# Shaping a nanobody against an ArsR family regulator

The target is an ArsR family transcriptional regulator from Paraburkholderia terrae, possibly just one domain of it.

Target sequence: MPALPRHDRLPDGSAQFQIVNEINIDVIHKALANPVRRNILGWLRSPQAYFQDQEFPLDFGVCAKSIDRRCGLAQSTVSEHLKTLLSANLITSRRISQCVFFNRNESVIQAFLKHAHAKL

Starting nanobody: QVQLVESGGGLVQAGGSLRLSCAASGRDIIILGMGWFRQAPGKERDIVAAISSRTGSTYYADSVKGRFTISRDNAKNTVYLQMNSLKPEDTAVYYCNAVWRRAGSYDRYESWGQGTQVTVSS

A model of the two together, with the target as the first chain:
Amino acid sequence: MPALPRHDRLPDGSAQFQIVNEINIDVIHKALANPVRRNILGWLRSPQAYFQDQEFPLDFGVCAKSIDRRCGLAQSTVSEHLKTLLSANLITSRRISQCVFFNRNESVIQAFLKHAHAKL
Amino acid sequence: QVQLVESGGGLVQAGGSLRLSCAASGRDIIILGMGWFRQAPGKERDIVAAISSRTGSTYYADSVKGRFTISRDNAKNTVYLQMNSLKPEDTAVYYCNAVWRRAGSYDRYESWGQGTQVTVSS
């Protein structure tokens, strides 16, 4: 990535996975203009329903390997989809050991839905 | 927002046991999961064990399976790590981690403890 993502720290030293104060409507629309990426977002709404084979507790997020298996696509293809969703701030990530774990960015998604409802 | 207070670290002979505790506190928070990570000198911080606060499901790193047990007390927002049959390679700073959200919010946060030293002498 050309610039490092900002990661705000709370006063007690804790950190949010990713805090976004603004959304990019066009980037979000482009990210959503793909059925694989829409499916990933939908599955992440209900991880217990779609990622039961993940050993690591789903409350920490869904690992890239679990998403790869669900998609049934080449790892590099899924990685590019995840990168696109990350760049749109529709998902957040954290590294745990050798794996990257993902969650939905609900504040960004809600902001986008409000905008779409008001303008479209 | 969330403070994590660790205790129970120390010096122990190989083959011995220690029990780590980590209490999470904060206003209007919901703990989703808690875990233990460790960092040995010159190494990256790595997962030891994790537990879901919602379901109690657990995960253990291969290096600690059968020796370490993670458990929880949801009423106290506390996680424990019982460490048995300790080896010198278990020597590290152990960090508590919590994933949490504010009541009424969907956004997730993580918090880290300050770490507690565990030293296993041969």

Numbering runs sequentially along each chain, without an antibody scheme. All structures are computed, and every verdict on binding is a prediction, not a measurement.

The starting binder rests CDR2 and nearby framework residues against target residues E55 to F60, where binder S52 and R54 engage target D59. Its framework also meets target I96 and S97. CDR3 reaches target R94, N103, E106 and S107, and the stretch from L10 to F17.

## S57->V + Y106->L

Problem: How does the starting design fare with these CDR2 and CDR3 mutations?

Solution: The mutant comes out ahead in the prediction and becomes the running best. Binder V57 grazes target P57, as serine did, and now E55 too. Binder L106 packs against target E106 just as tyrosine did. Two hydrogen bonds disappear elsewhere, so the contacts leave the gain unexplained.

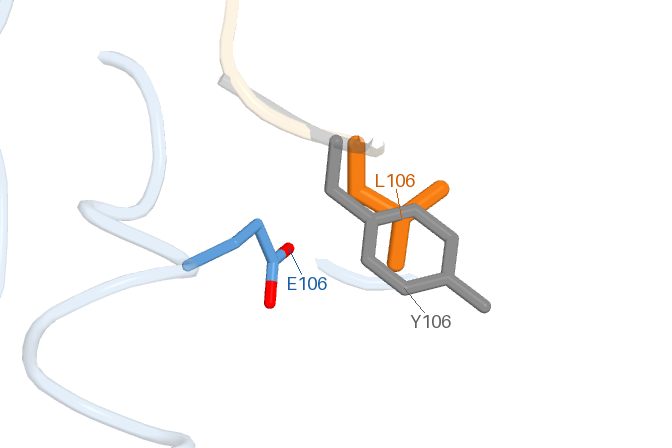
Binder Y106->L beside target E106, with the old side chain gray, the new one orange and target residues blue. Here and below, any dashes link polar atoms that lie close in one sampled model; some don't hold up in repeat predictions, and the text doesn't count them.

## L32->I + Y59->W

Problem: What follows from a leucine isomer in CDR1 and a larger ring in CDR2?

Solution: In the prediction, this mutant comes out behind. Binder I32 sits closer against target D59, and W59 keeps tyrosine's contacts with target E55 and F56. The cost may lie in the framework, which loses packing with target I96 and a hydrogen bond to target S97.

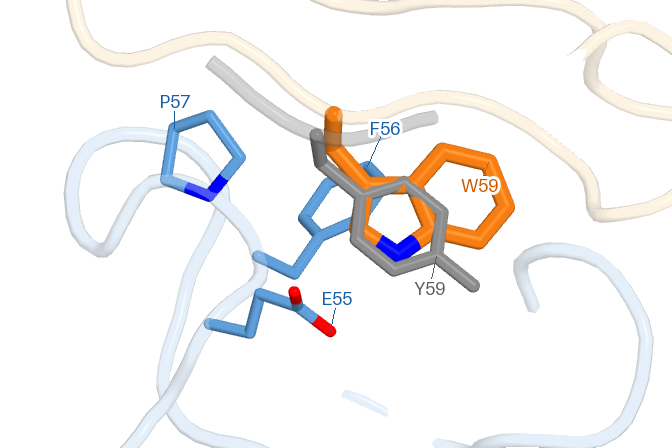
Binder Y59->W with target E55, F56 and P57.

## A50->M + V57->S

Problem: What if CDR2 gains a methionine and regains its serine?

Solution: The prediction puts them about level with the running best. Binder M50 meets the same target F56, P57 and F60 as alanine, while S57 gives up only a glancing contact with target E55. The longer side chain finds no new partner.

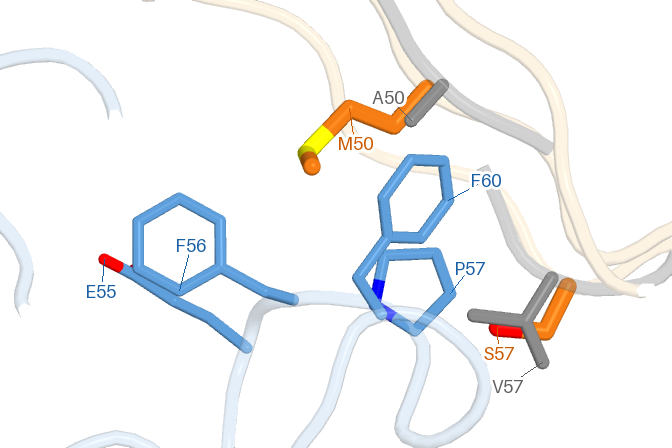
Binder A50->M + V57->S with target E55, F56, P57 and F60.

## Y59->I + D107->G

Problem: How does removing a CDR2 ring and a CDR3 charge play out?

Solution: The mutant comes out behind, in a different predicted pose. Binder I59 keeps target F56 but trades E55 for I96, S97 and F101. Lacking a side chain, binder G107 loses aspartate's hold on target S107. Either change could have unseated the binder.

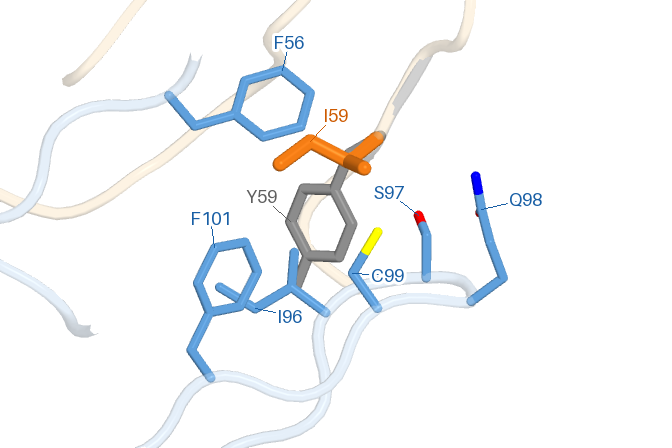
Binder Y59->I with target F56, I96, S97 and F101, the old binder overlaid on the new pose.

## S52->T + V57->D

Problem: What do an extra methyl and an acid do in CDR2?

Solution: They leave the mutant far behind in the prediction. Binder T52 presses against target P57 and D59 but loses serine's hydrogen bond to D59. Binder D57 only brushes target P57, and its charge may be unwelcome near target E55 and D59.

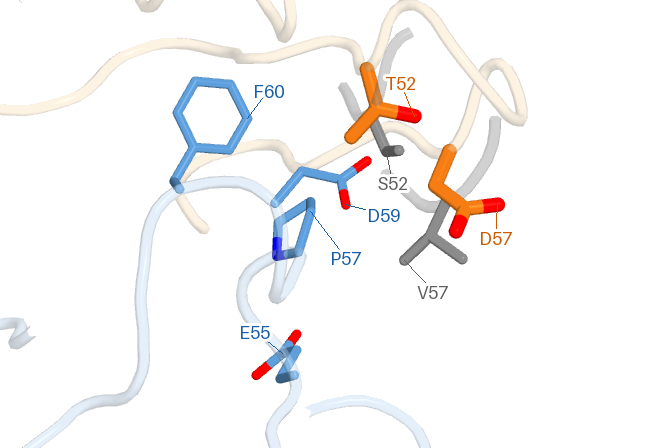
Binder S52->T + V57->D with target E55, P57, D59 and F60.

## T55->N + V99->H

Problem: How does asparagine in CDR2 fare alongside histidine in CDR3?

Solution: This pair comes out far behind in the prediction. Binder position 55 has no stable contact either way. Binder H99 keeps valine's contact with target F60 and adds a hydrogen bond to target R94. However, binder S52 and R54 lose their bonds to target D59, plausibly the greater cost.

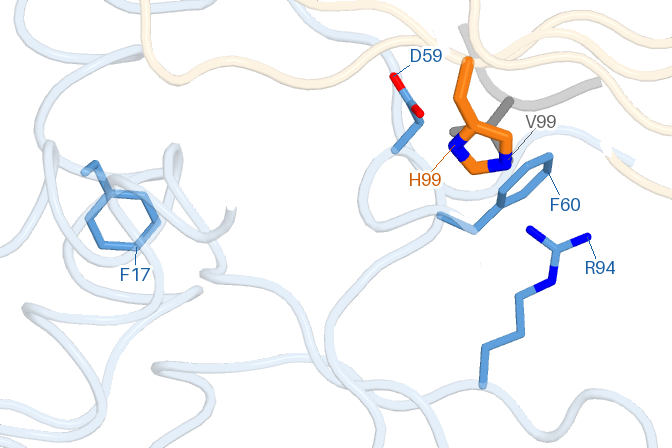
Binder V99->H with target F17, D59, F60 and R94.

## I51->V + Y59->F

Problem: Does trimming two CDR2 side chains matter?

Solution: The predicted standing is about unchanged. Binder V51 skims target P57 and F60 as isoleucine did, and F59 still lies against target E55 and F56. Tyrosine's hydroxyl appears dispensable.

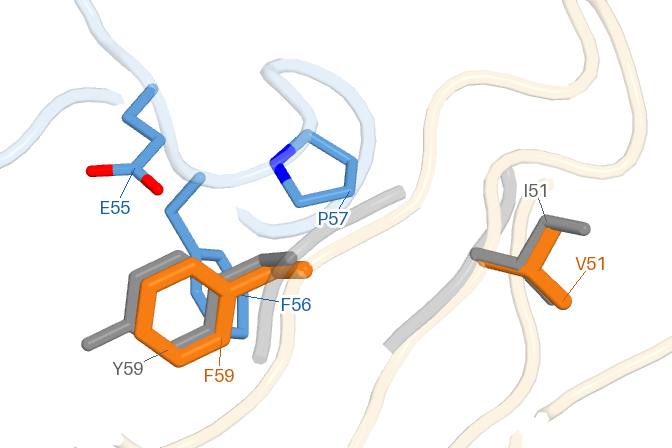
Binder I51->V + Y59->F with target E55, F56 and P57.

## G35->L + Y59->W

Problem: What happens when both CDR1 and CDR2 gain bulk?

Solution: The prediction places this mutant ahead, making it the running best. Binder G35 scarcely reached target F60, whereas leucine packs against both F56 and F60, a natural hydrophobic match. Binder W59 retains target E55 and F56, and CDR3 gains backbone bonds to target A15 and F17. Leucine is the likelier contributor, though it is not tested alone.

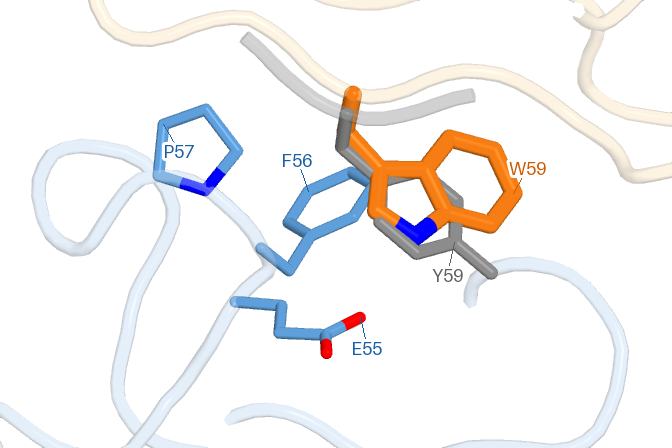
Binder Y59->W with target E55, F56 and P57.

## G33->L + D107->F

Problem: What comes of new hydrophobic side chains in CDR1 and CDR3?

Solution: Far behind is where the prediction puts them. Binder L33 turns a faint touch on target F60 into packing with P57, D59 and F60. Binder F107 rests against target E106 and S107 but cannot make aspartate's hydrogen bonds to target Q16 and S107. Binder N97 also releases target R94. The added packing apparently cannot repay these polar losses.

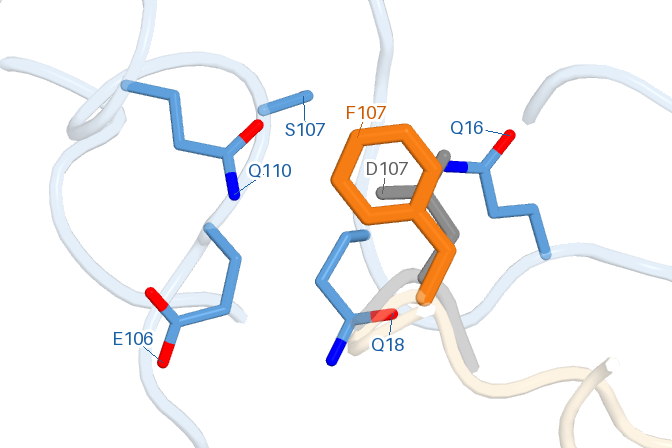
Binder D107->F with target Q16, E106 and S107.

## L106->Y + Y109->R

Problem: What if CDR3 regains one tyrosine and swaps another for arginine?

Solution: The mutant roughly ties in the prediction. Binder Y106 adds target Q110 to leucine's contact with E106. Binder R109 gives up packing with target L10, A15 and Q16, merely grazing S14 and Q16. Gain and loss may cancel, or both may matter little.

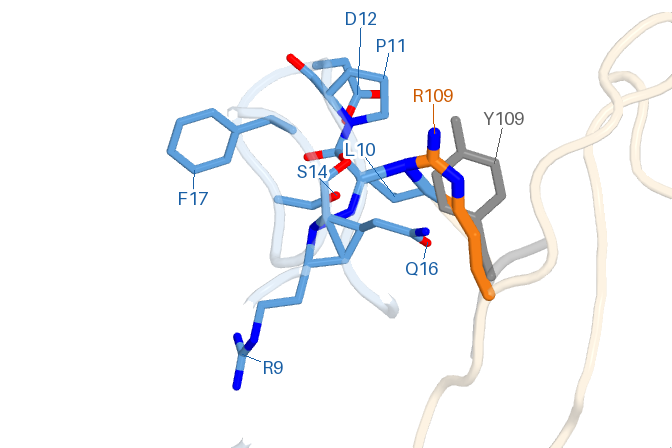
Binder Y109->R with target L10, S14, Q16 and F17.

## T55->R + Y109->T

Problem: How do a longer CDR2 residue and a shorter CDR3 residue fare?

Solution: Neither ahead nor behind, the mutant about matches the running best in the prediction. Binder position 55 goes from brushing target D59 to packing against target Q48, perhaps offsetting the loss of binder R54's salt bridge. Binder T109 makes no lasting contact, again suggesting that tyrosine's packing near the target's N-terminus is expendable.

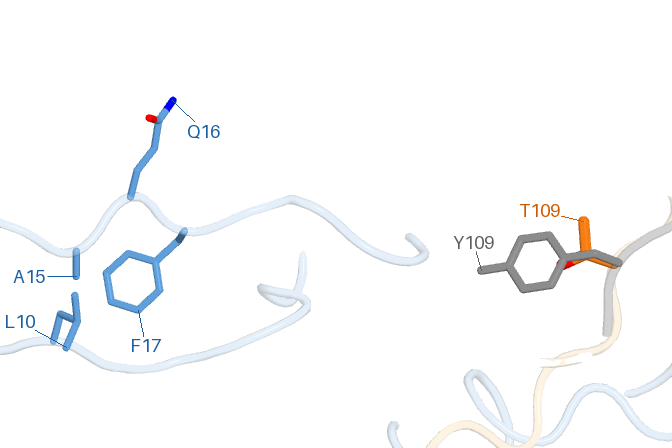
Binder Y109->T with target L10, A15, Q16 and F17.

## L35->N + E110->D

Problem: What do a polar CDR1 residue and a shorter CDR3 acid bring?

Solution: The mutant comes out far behind in the prediction. Binder N35 keeps target F60 but loses F56, and an amide poorly suits those rings. Binder D110, probably too short, forfeits glutamate's salt bridge with target R94, along with contacts to target A15 and F17.

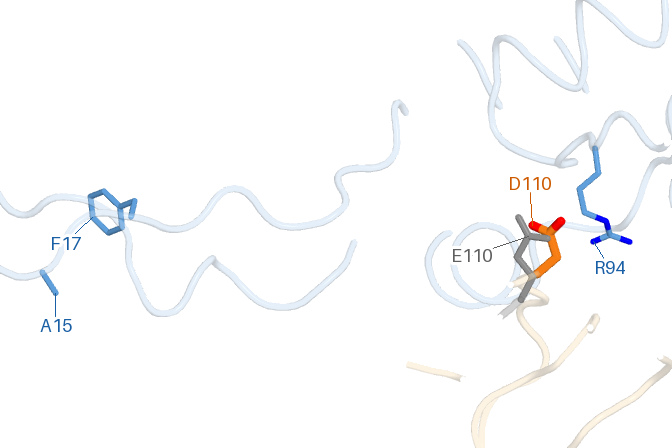
Binder E110->D with target A15, F17 and R94.

## L32->I + W100->L

Problem: How does isoleucine in CDR1 fare with a smaller residue in CDR3?

Solution: Together they come out ahead in the prediction and form the new running best. Binder I32 firms up a faint contact with target D59, while L100 abandons tryptophan's contact with target L10. CDR3 loosens from target F17 and gains contacts with target R94, N103 and Q110. Since L32->I also appears in a losing mutant, its value may depend on context.

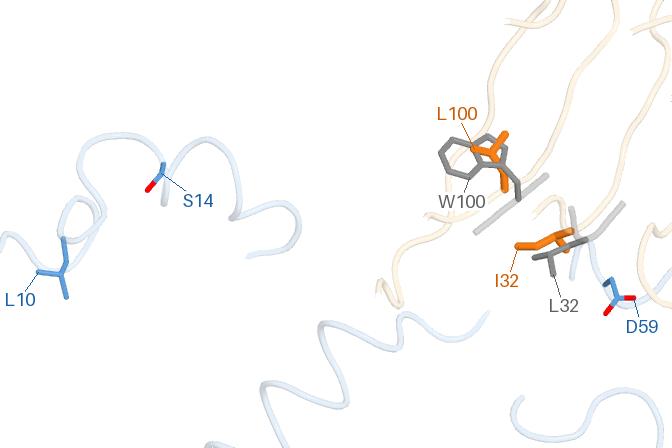
Binder L32->I + W100->L with target L10, S14 and D59.

## S52->N + R54->K

Problem: Are these two polar CDR2 substitutions interchangeable with the originals?

Solution: The prediction leaves the mutant far behind. Binder N52 preserves serine's hydrogen bond and packing with target D59, but K54 loses arginine's salt bridge to it. Positive charge alone seems insufficient, perhaps because arginine's forked tip reaches the carboxylate better.

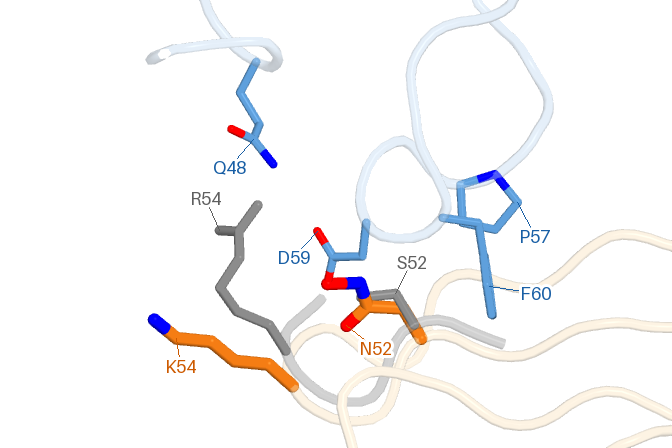
Binder S52->N + R54->K with target Q48, P57, D59 and F60.

## G33->A + L106->Y

Problem: What results from a methyl in CDR1 and a restored CDR3 tyrosine?

Solution: This mutant comes out behind, and its predicted pose shifts. Binder A33 skims target F60 as glycine did, and Y106 keeps leucine's contacts with target E106 and Q110. Binder D46 loses its bond to target S97. Because L106->Y earlier features in a tie, suspicion falls on replacing the glycine.

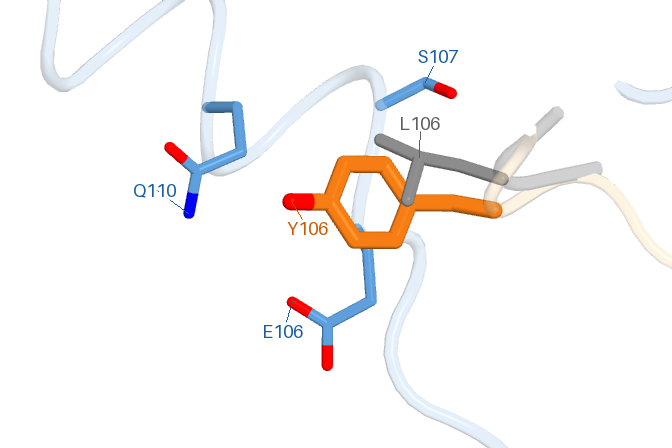
Binder L106->Y with target E106, S107 and Q110, the old binder overlaid on the new pose.

## L35->G + R54->S

Problem: What happens when CDR1 and CDR2 each lose a large side chain?

Solution: The mutant lands far behind in the prediction, with a shifted pose. Binder G35 hardly reaches target F60, where leucine packed, and S54 cannot form arginine's salt bridge with target D59. Both losses probably count.

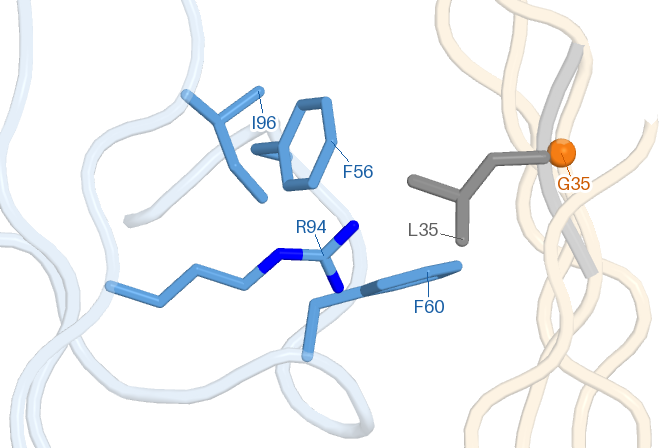
Binder L35->G with target F56, F60, R94 and I96.

## The final design

The best design is the L32->I + W100->L mutant, which also carries G35->L, S57->V, Y59->W and Y106->L. It comes out far ahead of the start in the prediction, with a confidently modelled interface.

Final nanobody: QVQLVESGGGLVQAGGSLRLSCAASGRDIIIIGMLWFRQAPGKERDIVAAISSRTGVTWYADSVKGRFTISRDNAKNTVYLQMNSLKPEDTAVYYCNAVLRRAGSLDRYESWGQGTQVTVSS

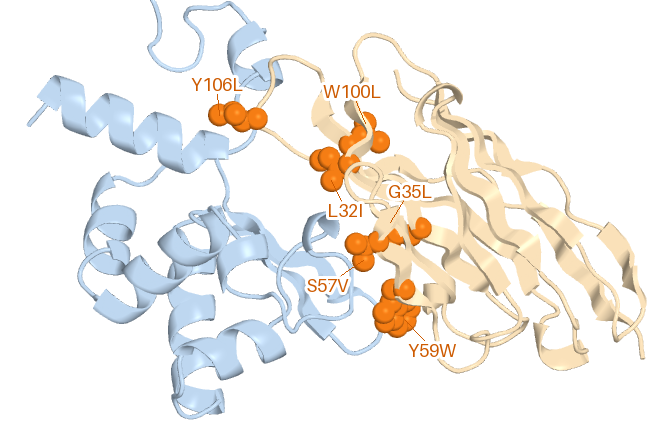
The final complex, with the target pale blue, the binder pale orange and side chains changed from the start as orange spheres.

## What this target wants

Mutations come in pairs here, so single-position preferences are inferences. The predictions favor hydrophobic cover for target F56, P57 and F60, supplied by binder L35, I47, A50, V57, V99 and an aromatic ring at 59.

Around that patch, they favor well-matched polar partners: binder S52 and R54 for target D59, N97 and E110 for target R94, D107 for target S107, R108 for target N103, and D46 for target S97. Contacts from binder positions 100 and 109 to the target's N-terminal stretch look dispensable.

The predictions argue against replacing binder G33, making 35 tiny or polar, putting an acid at 57 or histidine at 99, shortening E110, or giving up R54 or D107.